# A minibinder against an actinomycete GOLPH3/VPS74 family protein

The target is a GOLPH3/VPS74 family protein from Actinomycetes, possibly a single domain of it. The site is a largely nonpolar surface of helices, bordered by loops and short strands, with arginines along one side.

Target sequence: MSGRTGAPVPADRTLAEDLLLLLFQPGSGTIAGEGTLSYVLAGAVLAELGLGGHVHAAAGRLGSTTVSAVPRRPPADRLLRESWEYVSDRARGVQTVLPATGPTLREPLLDRLVERGDLRRSTRRALGLFSVSVLEEGATGRRSALLTELRAVLADGEPVPRVAALAAPVAPCPSSTRTSRGPPG

The starting binder is a 69-residue helical miniprotein: SNPEEAGELGQFFFDFLSMAKKGVSSPRFRKKFKEFVDELEKPDDSNDKKIMEKFRELYEAYKEEQAKR

Modelled complex:
């Protein structure tokens, strides 16, 4: 099997997928920060929309940030498009968008991680009486590859261009020299 | 885990990636980012609150960088 499986895969991994994978804890089989996860994943979706030019952000009242869709630039990714559509009919405050769009992200993002082989679902017997579904690290090794890539960025002394998902060398950096210099990992 | 804290963390992700054009090179931010990555790599994660603690510390370092502007 080749090292990359880009075609006919509909899209590269999203930032929210990679963030969710990084927050997965292999030792316990749980995801860190479940109580804030919907907000954090929604933030990652909005961030990717912004990097791709799909939304525009502006300062709002009382130090808030508002987000609105760029009208002719829907994203290709269906999960990203759902959030893009939410901000299409009017600008909305980020603090409104996060709780409105975030709760529906966890399950489809986990489904993608399992489908790609980055995570694996299994069943474990609890107390000998009932079964529980657990998550395990998958065979692709992507979580380890992401961590290795993040450490390489830290070692280079370059500015940290992204939060948690610094695997985006394929995305042009708007304010710096555009390059495909580093391997993406 | 209250809604205000969750909102701040979600806003941090959006704000941080908006800064991707400029990069964040603050030594404090880089130090906190390293600490966050280190926590993610730990094989023993019996206290998942440490991951979120490091994440919040990263956010505070980001806010300090923004305040210098």
């Amino acid at each position: 099997m080749s090292g990359r499986t880009g075609a006919p895969v509909p899209a590269d991994r999203t930032l929210a997928e990679d963030l969710l994978l990084l927050l997965f804890q292999p030792g316990s089989g749980t995801i860190a920060g479940e109580g804030t996860l919907s907000y954090v994943l929604a933030g990652a979706v909005l961030a990717e929309l912004g990097l791709g030019g799909h939304v525009h952000a502006a300062a709002g009242r009382l130090g808030s940030t508002t987000v609105s869709a760029v009208p002719r630039r829907p994203p290709a990714d269906r999960l990203l498009r759902e959030s893009w559509e939410y901000v299409s009919d009017r600008a909305r405050g980020v603090q409104t968008v996060l709780p409105a769009t975030g709760p529906t992200l966890r399950e489809p993002l986990l489904d993608r991680l399992v489908e790609r082989g980055d995570l694996r679902r299994s069943t474990r017997r609890a107390l000998g009486l009932f079964s529980v579904s657990v998550l395990e690290e998958g065979a692709t090794g992507r979580r380890s590859a992401l961590l290795t890539e993040l450490r390489a960025v830290l070692a280079d002394g370059e500015p940290v261009p992204r939060v948690a998902a610094l695997a985006a060398p394929v995305a042009p950096c708007p304010s710096s020299t555009r390059t495909s210099r580093g391997p993406p990992g | 885990s209250n809604p205000e804290e969750a909102g701040e963390l979600g806003q941090f992700f959006f704000d941080f990636l908006s800064m991707a054009k400029k990069g964040v090179s603050s030594p404090r931010f880089r130090k906190k980012f390293k600490e966050f990555v280190d926590e993610l790599e730990k094989p023993d994660d019996s206290n998942d609150k440490k991951i979120m603690e490091k994440f919040r510390e990263l956010y505070e370092a980001y806010k300090e960088e923004q305040a210098k502007r």

Every structure and binding outcome here is a computed prediction, not a measurement. Each candidate adds mutations to the baseline, the best binder so far, and is compared with it.

## Helix 3 and the target's arginines

The first candidate has aspartate in place of Glu41. Its predicted binding outcome, with the baseline as the point of comparison, is a gain. Like the glutamate, Asp41 rests against target Leu147 and Arg151 and forms a salt bridge with the arginine. The shorter side chain may hold that charge pair with less flexibility, but the unchanged contacts do not really explain the gain. Asp41 joins the baseline.

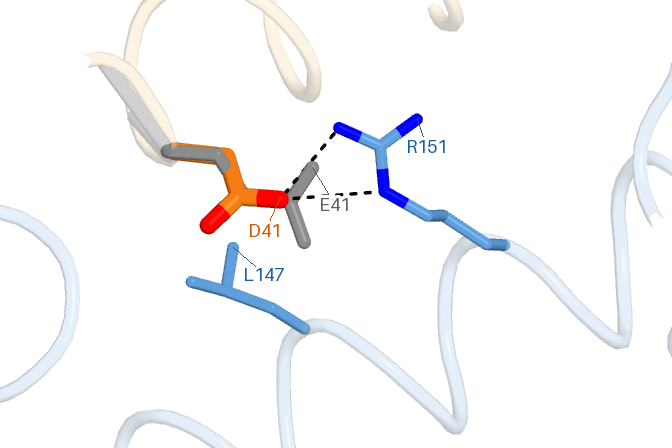
Aspartate in place of Glu41 beside target Leu147 and Arg151, with the old side chain gray, the new one orange and target residues blue. The close-ups each come from a single predicted structure, whose polar contacts are dashed; the text follows the consensus of the predictions, so the two can differ.

With threonine in place of Asp38 and tyrosine in place of Leu40, the binder is expected to bind far less tightly. In the baseline, Asp38 pairs with target Arg151, while Leu40 nestles against target Leu22 and Leu147 and makes a backbone hydrogen bond with target Arg143. The candidate cannot be placed reliably, so its contacts are unknown. A lost charge or a crowded aromatic ring could be responsible, and neither mutation is kept.

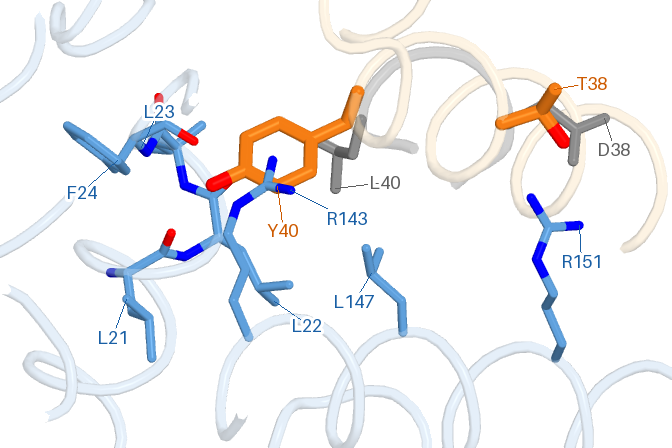
Threonine in place of Asp38 and tyrosine in place of Leu40, overlaid on the earlier pose near target Leu22, Arg143, Leu147 and Arg151.

## Helix 1 and the nonpolar face

Predicted affinity with methionine in place of Phe13 and leucine in place of Ser18 stands above that of the baseline. Met13 keeps the phenylalanine's contacts with target Leu19 and Val40 and trades target Gly43 for Ala44. Ser18 touches target Ala47, whereas Leu18 reaches target Gly50 and Leu51. A flexible methionine and an added leucine plausibly suit this greasy surface, although their contributions cannot be separated. Both are carried forward.

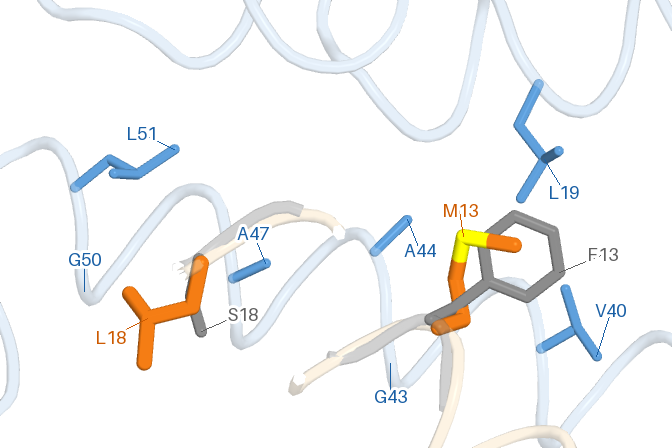
Methionine in place of Phe13 and leucine in place of Ser18, with target Leu19, Val40, Ala44, Gly50 and Leu51.

For glutamate in place of Gly10, the computed outcome is a large loss. The glycine only grazes target Tyr39, Val40, Gly43 and Leu98. With Glu10 the binder shifts, and the new side chain lightly brushes target Val94 and Gln95. Binder Gly7 loses its hydrogen bond to target Gln95, while binder Ala6 and Gln11 lose target Thr36 and Val94, respectively. Glycine probably lets the helix lie close where a side chain has little room, and it stays.

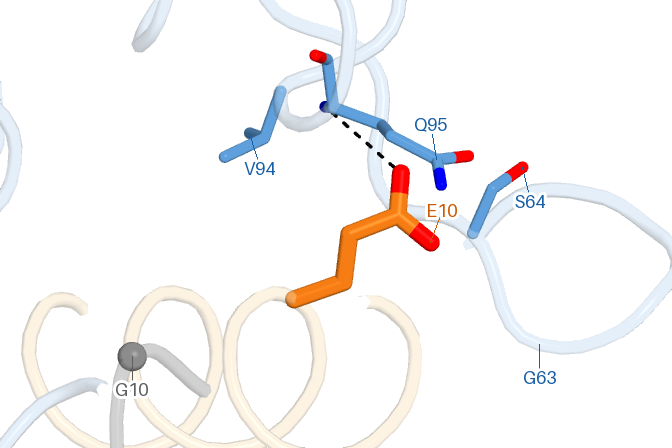
Glutamate in place of Gly10 near target Val94 and Gln95, with the old binder overlaid on the new pose.

## The edges of the site

With leucine in place of both Val24 and Lys34, the binder is expected to bind more tightly. Val24, in helix 2, only skims target Pro159 and Val160, while Leu24 settles against target Leu166. Lys34, in helix 3, has slight contact with target Leu154, while Leu34 lies against both that residue and target Arg151. Some neighboring contacts rearrange, including the loss of binder Phe29 against target Val160. Added nonpolar contact and removal of a positive charge near the arginine could each help. The baseline takes both leucines.

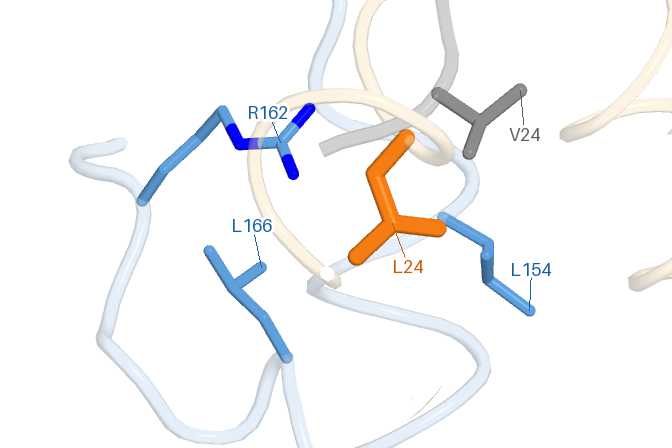
Leucine in place of Val24, with target Leu154, Arg162 and Leu166.

Modelled affinity with aspartate in place of Pro3 is about level with the baseline. Either residue, at the start of helix 1, makes only glancing contact with target Tyr39, so the position seems too peripheral to matter much. Pro3 remains.

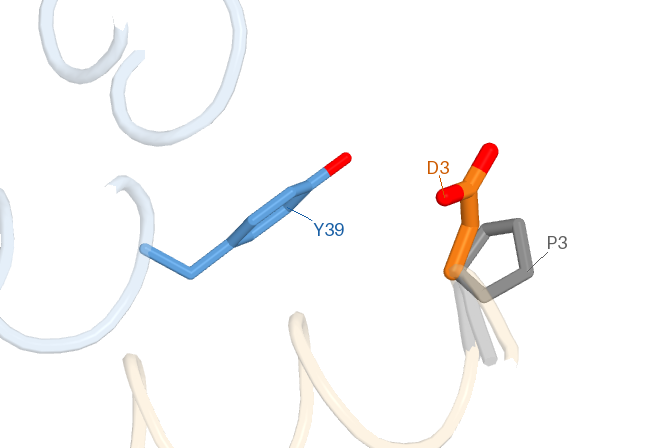
Aspartate in place of Pro3 beside target Tyr39.

## Helix 4, helices 1 and 2, and the target's loops

The predicted outcome for lysine in place of Met52 is a large loss. Met52, in helix 4, covers target Gly33, but Lys52 finds no lasting partner. Binder Phe55 also loses its contact with target Val40. A charged side chain likely prefers water to this loop, loosening the neighboring part of the helix. The baseline keeps methionine.

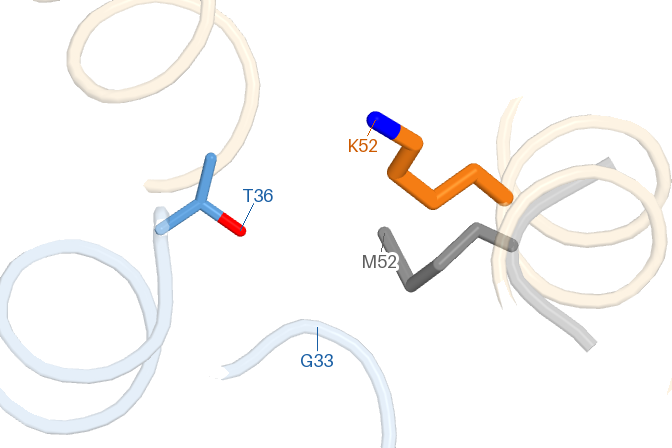
Lysine in place of Met52 near target Gly33 and Thr36.

With tyrosine in place of both Phe16 and Lys21, binding is expected to be much weaker. Both original residues just brush target Leu166. Tyr16 has no persistent target contact, whereas Tyr21 lies against target Val160 and Ala165. Further contacts appear elsewhere, so the contacts do not account for the drop. Both mutations are set aside.

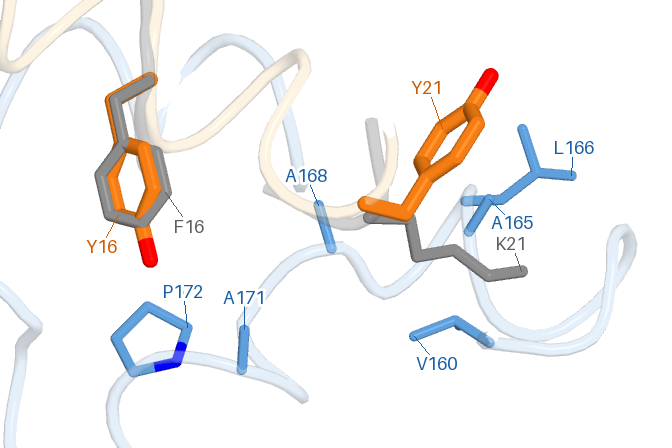
Tyrosine in place of Phe16 and Lys21, with target Val160, Ala165 and Leu166.

Computed affinity with glutamate in place of Asp15 and lysine in place of Met52 falls far below that of the baseline. Asp15 has no stable partner on the target, and Glu15 only skims target Thr65. Lys52 retains a trace of the methionine's contact with target Gly33, and binder Phe55 again parts from target Val40. Lysine alone has a similar effect, so it is the likely cause. Neither mutation is kept.

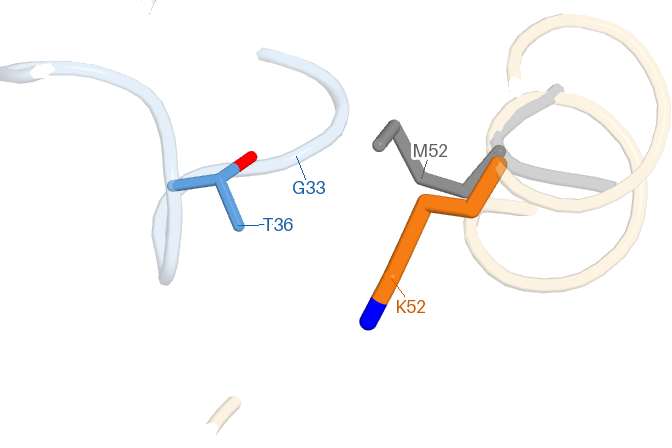
Lysine in place of Met52, with target Gly33 and Thr36.

## Around target Leu154, Leu166 and Ala167

For lysine in place of Arg30, the modelled outcome is a loss. Both helix 3 side chains lean on target Leu154, so the contacts offer no clear reason. Arginine's broad, flat tip may fit this edge better than lysine's small one. Arg30 stays.

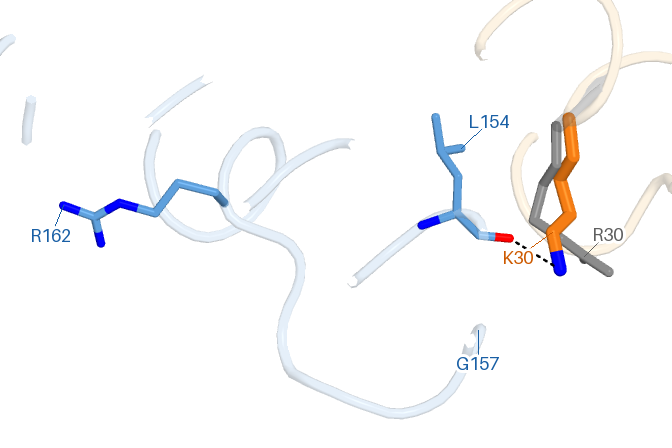
Lysine in place of Arg30 beside target Leu154, Gly157 and Arg162.

With aspartate in place of Pro3 and arginine in place of Lys21, the binder is expected to bind about as tightly. Asp3 gives up the proline's faint contact with target Tyr39, and position 21 exchanges a light touch on target Leu166 for one on target Pro159. These marginal contacts appear to contribute little, and the baseline is unchanged.

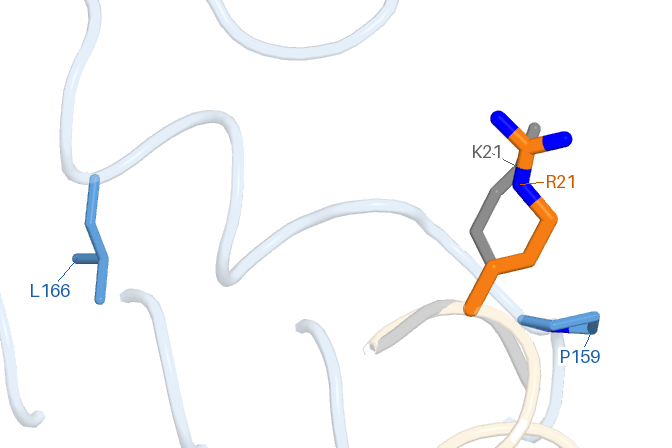
Arginine in place of Lys21 near target Pro159 and Leu166.

Predicted affinity with isoleucine in place of Leu17 and arginine in place of Asn47 stands far below that of the baseline. Leu17 fits against target Ala44, Ala47 and Ala167. Ile17 keeps the first two and reaches target Leu15 and Leu51, but loses Ala167. In the loop before helix 4, Asn47 grazes target Gln25, while Arg47 makes no consistent contact. Isoleucine branches close to the backbone and may sit less well in the helix, but either mutation could be responsible. Both are dropped.

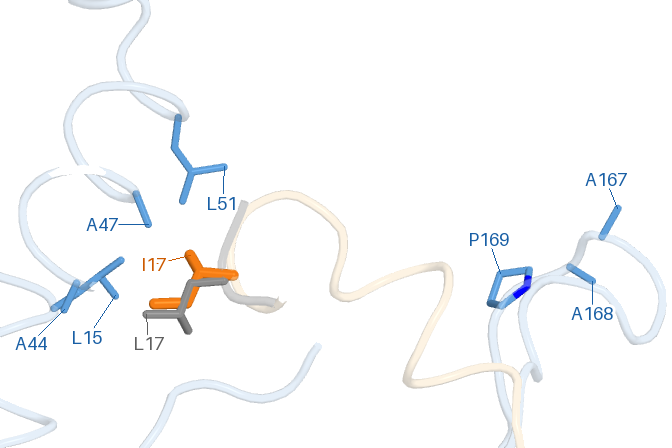
Isoleucine in place of Leu17 among target Leu15, Ala44, Ala47, Leu51 and Ala167.

## Across helices 1, 3 and 4

The computed outcome for glutamine in place of Asp38 is roughly a wash. The salt bridge to target Arg151 disappears, and Gln38 forms no lasting contact of its own. That bridge seems dispensable, perhaps because binder Asp41 also pairs with the arginine. The baseline retains Asp38.

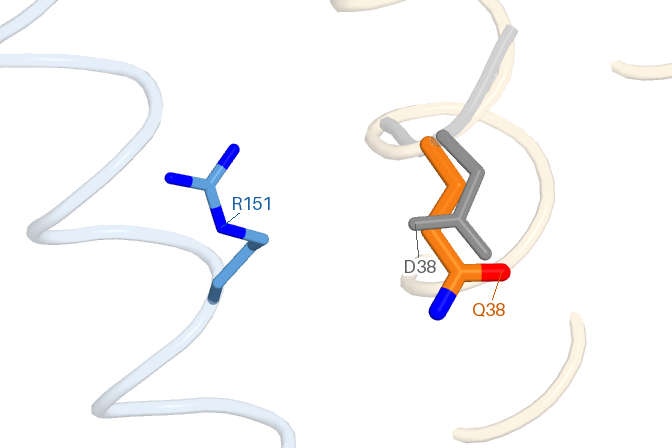
Glutamine in place of Asp38 beside target Arg151.

With methionine in place of Gly10 and serine in place of Asp48, the binder is expected to bind far less tightly. Met10 presses against target Tyr39, Val94 and Leu98, which glycine at most grazes, but the binder shifts. Binder Ala6 and Leu9 leave target Thr36, and binder Gly7 loses its hydrogen bond to target Gln95. Ser48 touches target Ala32, replacing the aspartate's hydrogen bond to the backbone of target Gly33. The resemblance to the glutamate candidate suggests that bulk at position 10 is the problem, though serine may contribute. Neither is adopted.

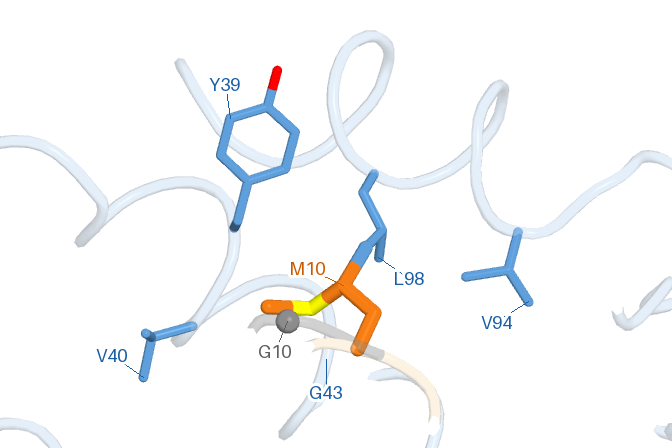
Methionine in place of Gly10 among target Tyr39, Val40, Gly43, Val94 and Leu98.

Modelled affinity with tyrosine in place of Leu40 and tryptophan in place of Phe55 is far below that of the baseline. Leu40 sits among target Leu22, Leu23 and Leu147, and Phe55 rests on target Val40. With the larger rings, no dependable pose emerges. Both Tyr40 candidates behave this way, which suggests crowding there, although tyrosine is never tested alone. Leu40 and Phe55 remain.

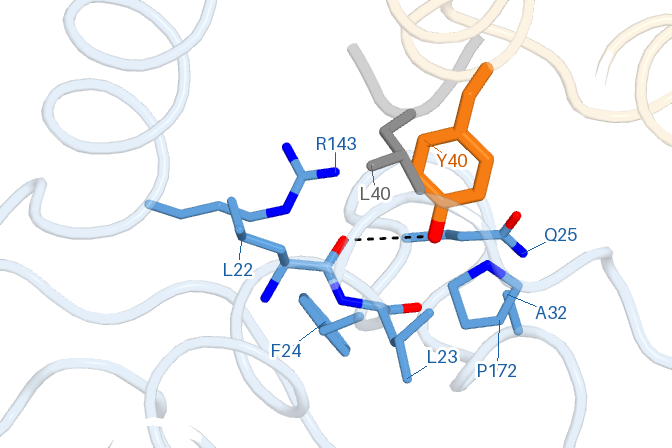
Tyrosine in place of Leu40 near target Leu22, Leu23, Phe24 and Arg143.

## What the target wants from a binder

The best design overall carries Met13, Leu18, Leu24, Leu34 and Asp41. Its predicted binding is far better than that of the starting binder, and its interface is modelled with confidence.

Final sequence: SNPEEAGELGQFMFDFLLMAKKGLSSPRFRKKFLEFVDELDKPDDSNDKKIMEKFRELYEAYKEEQAKR

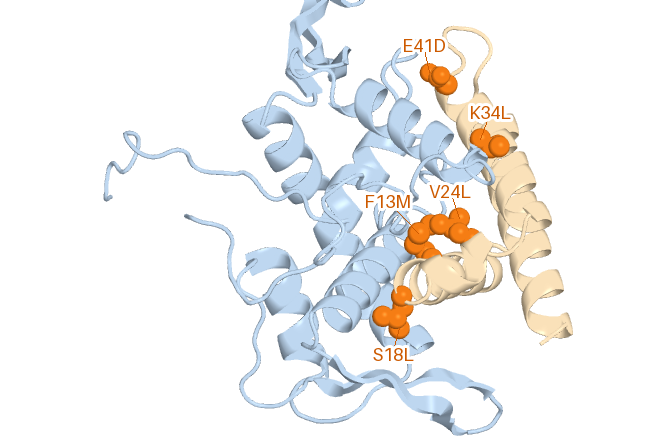
The final complex, with the target pale blue, the binder pale orange and side chains that differ from the start as orange spheres.

The predictions favor a close-lying helix 1, with glycine at binder position 10 and Gly7 and Gln11 hydrogen bonded to target Gln95. Binder Met13, Phe14, Leu17 and Leu18 cover the nonpolar face around target Val40, Ala44, Ala47 and Leu51, and binder Leu24 reaches target Leu166. On helix 3, they favor arginine over lysine at 30, leucines at 34 and 40, and aspartate at 41 facing target Arg151. On helix 4, nonpolar Met52 and Phe55 meet target Gly33 and Val40. The leucines at 18, 24 and 34 and the methionine at 13 are supported only in pairs.

Binder positions 3 and 38 tolerate the polar replacements tried alone, and position 21 appears to accept arginine. The predictions argue against a large side chain at 10, lysine at 52 and probably tyrosine at 40. They also disfavor the paired tyrosines at 16 and 21, and isoleucine at 17 combined with arginine at 47. Extra nonpolar contact seems to pay only where it leaves the binder's seating intact.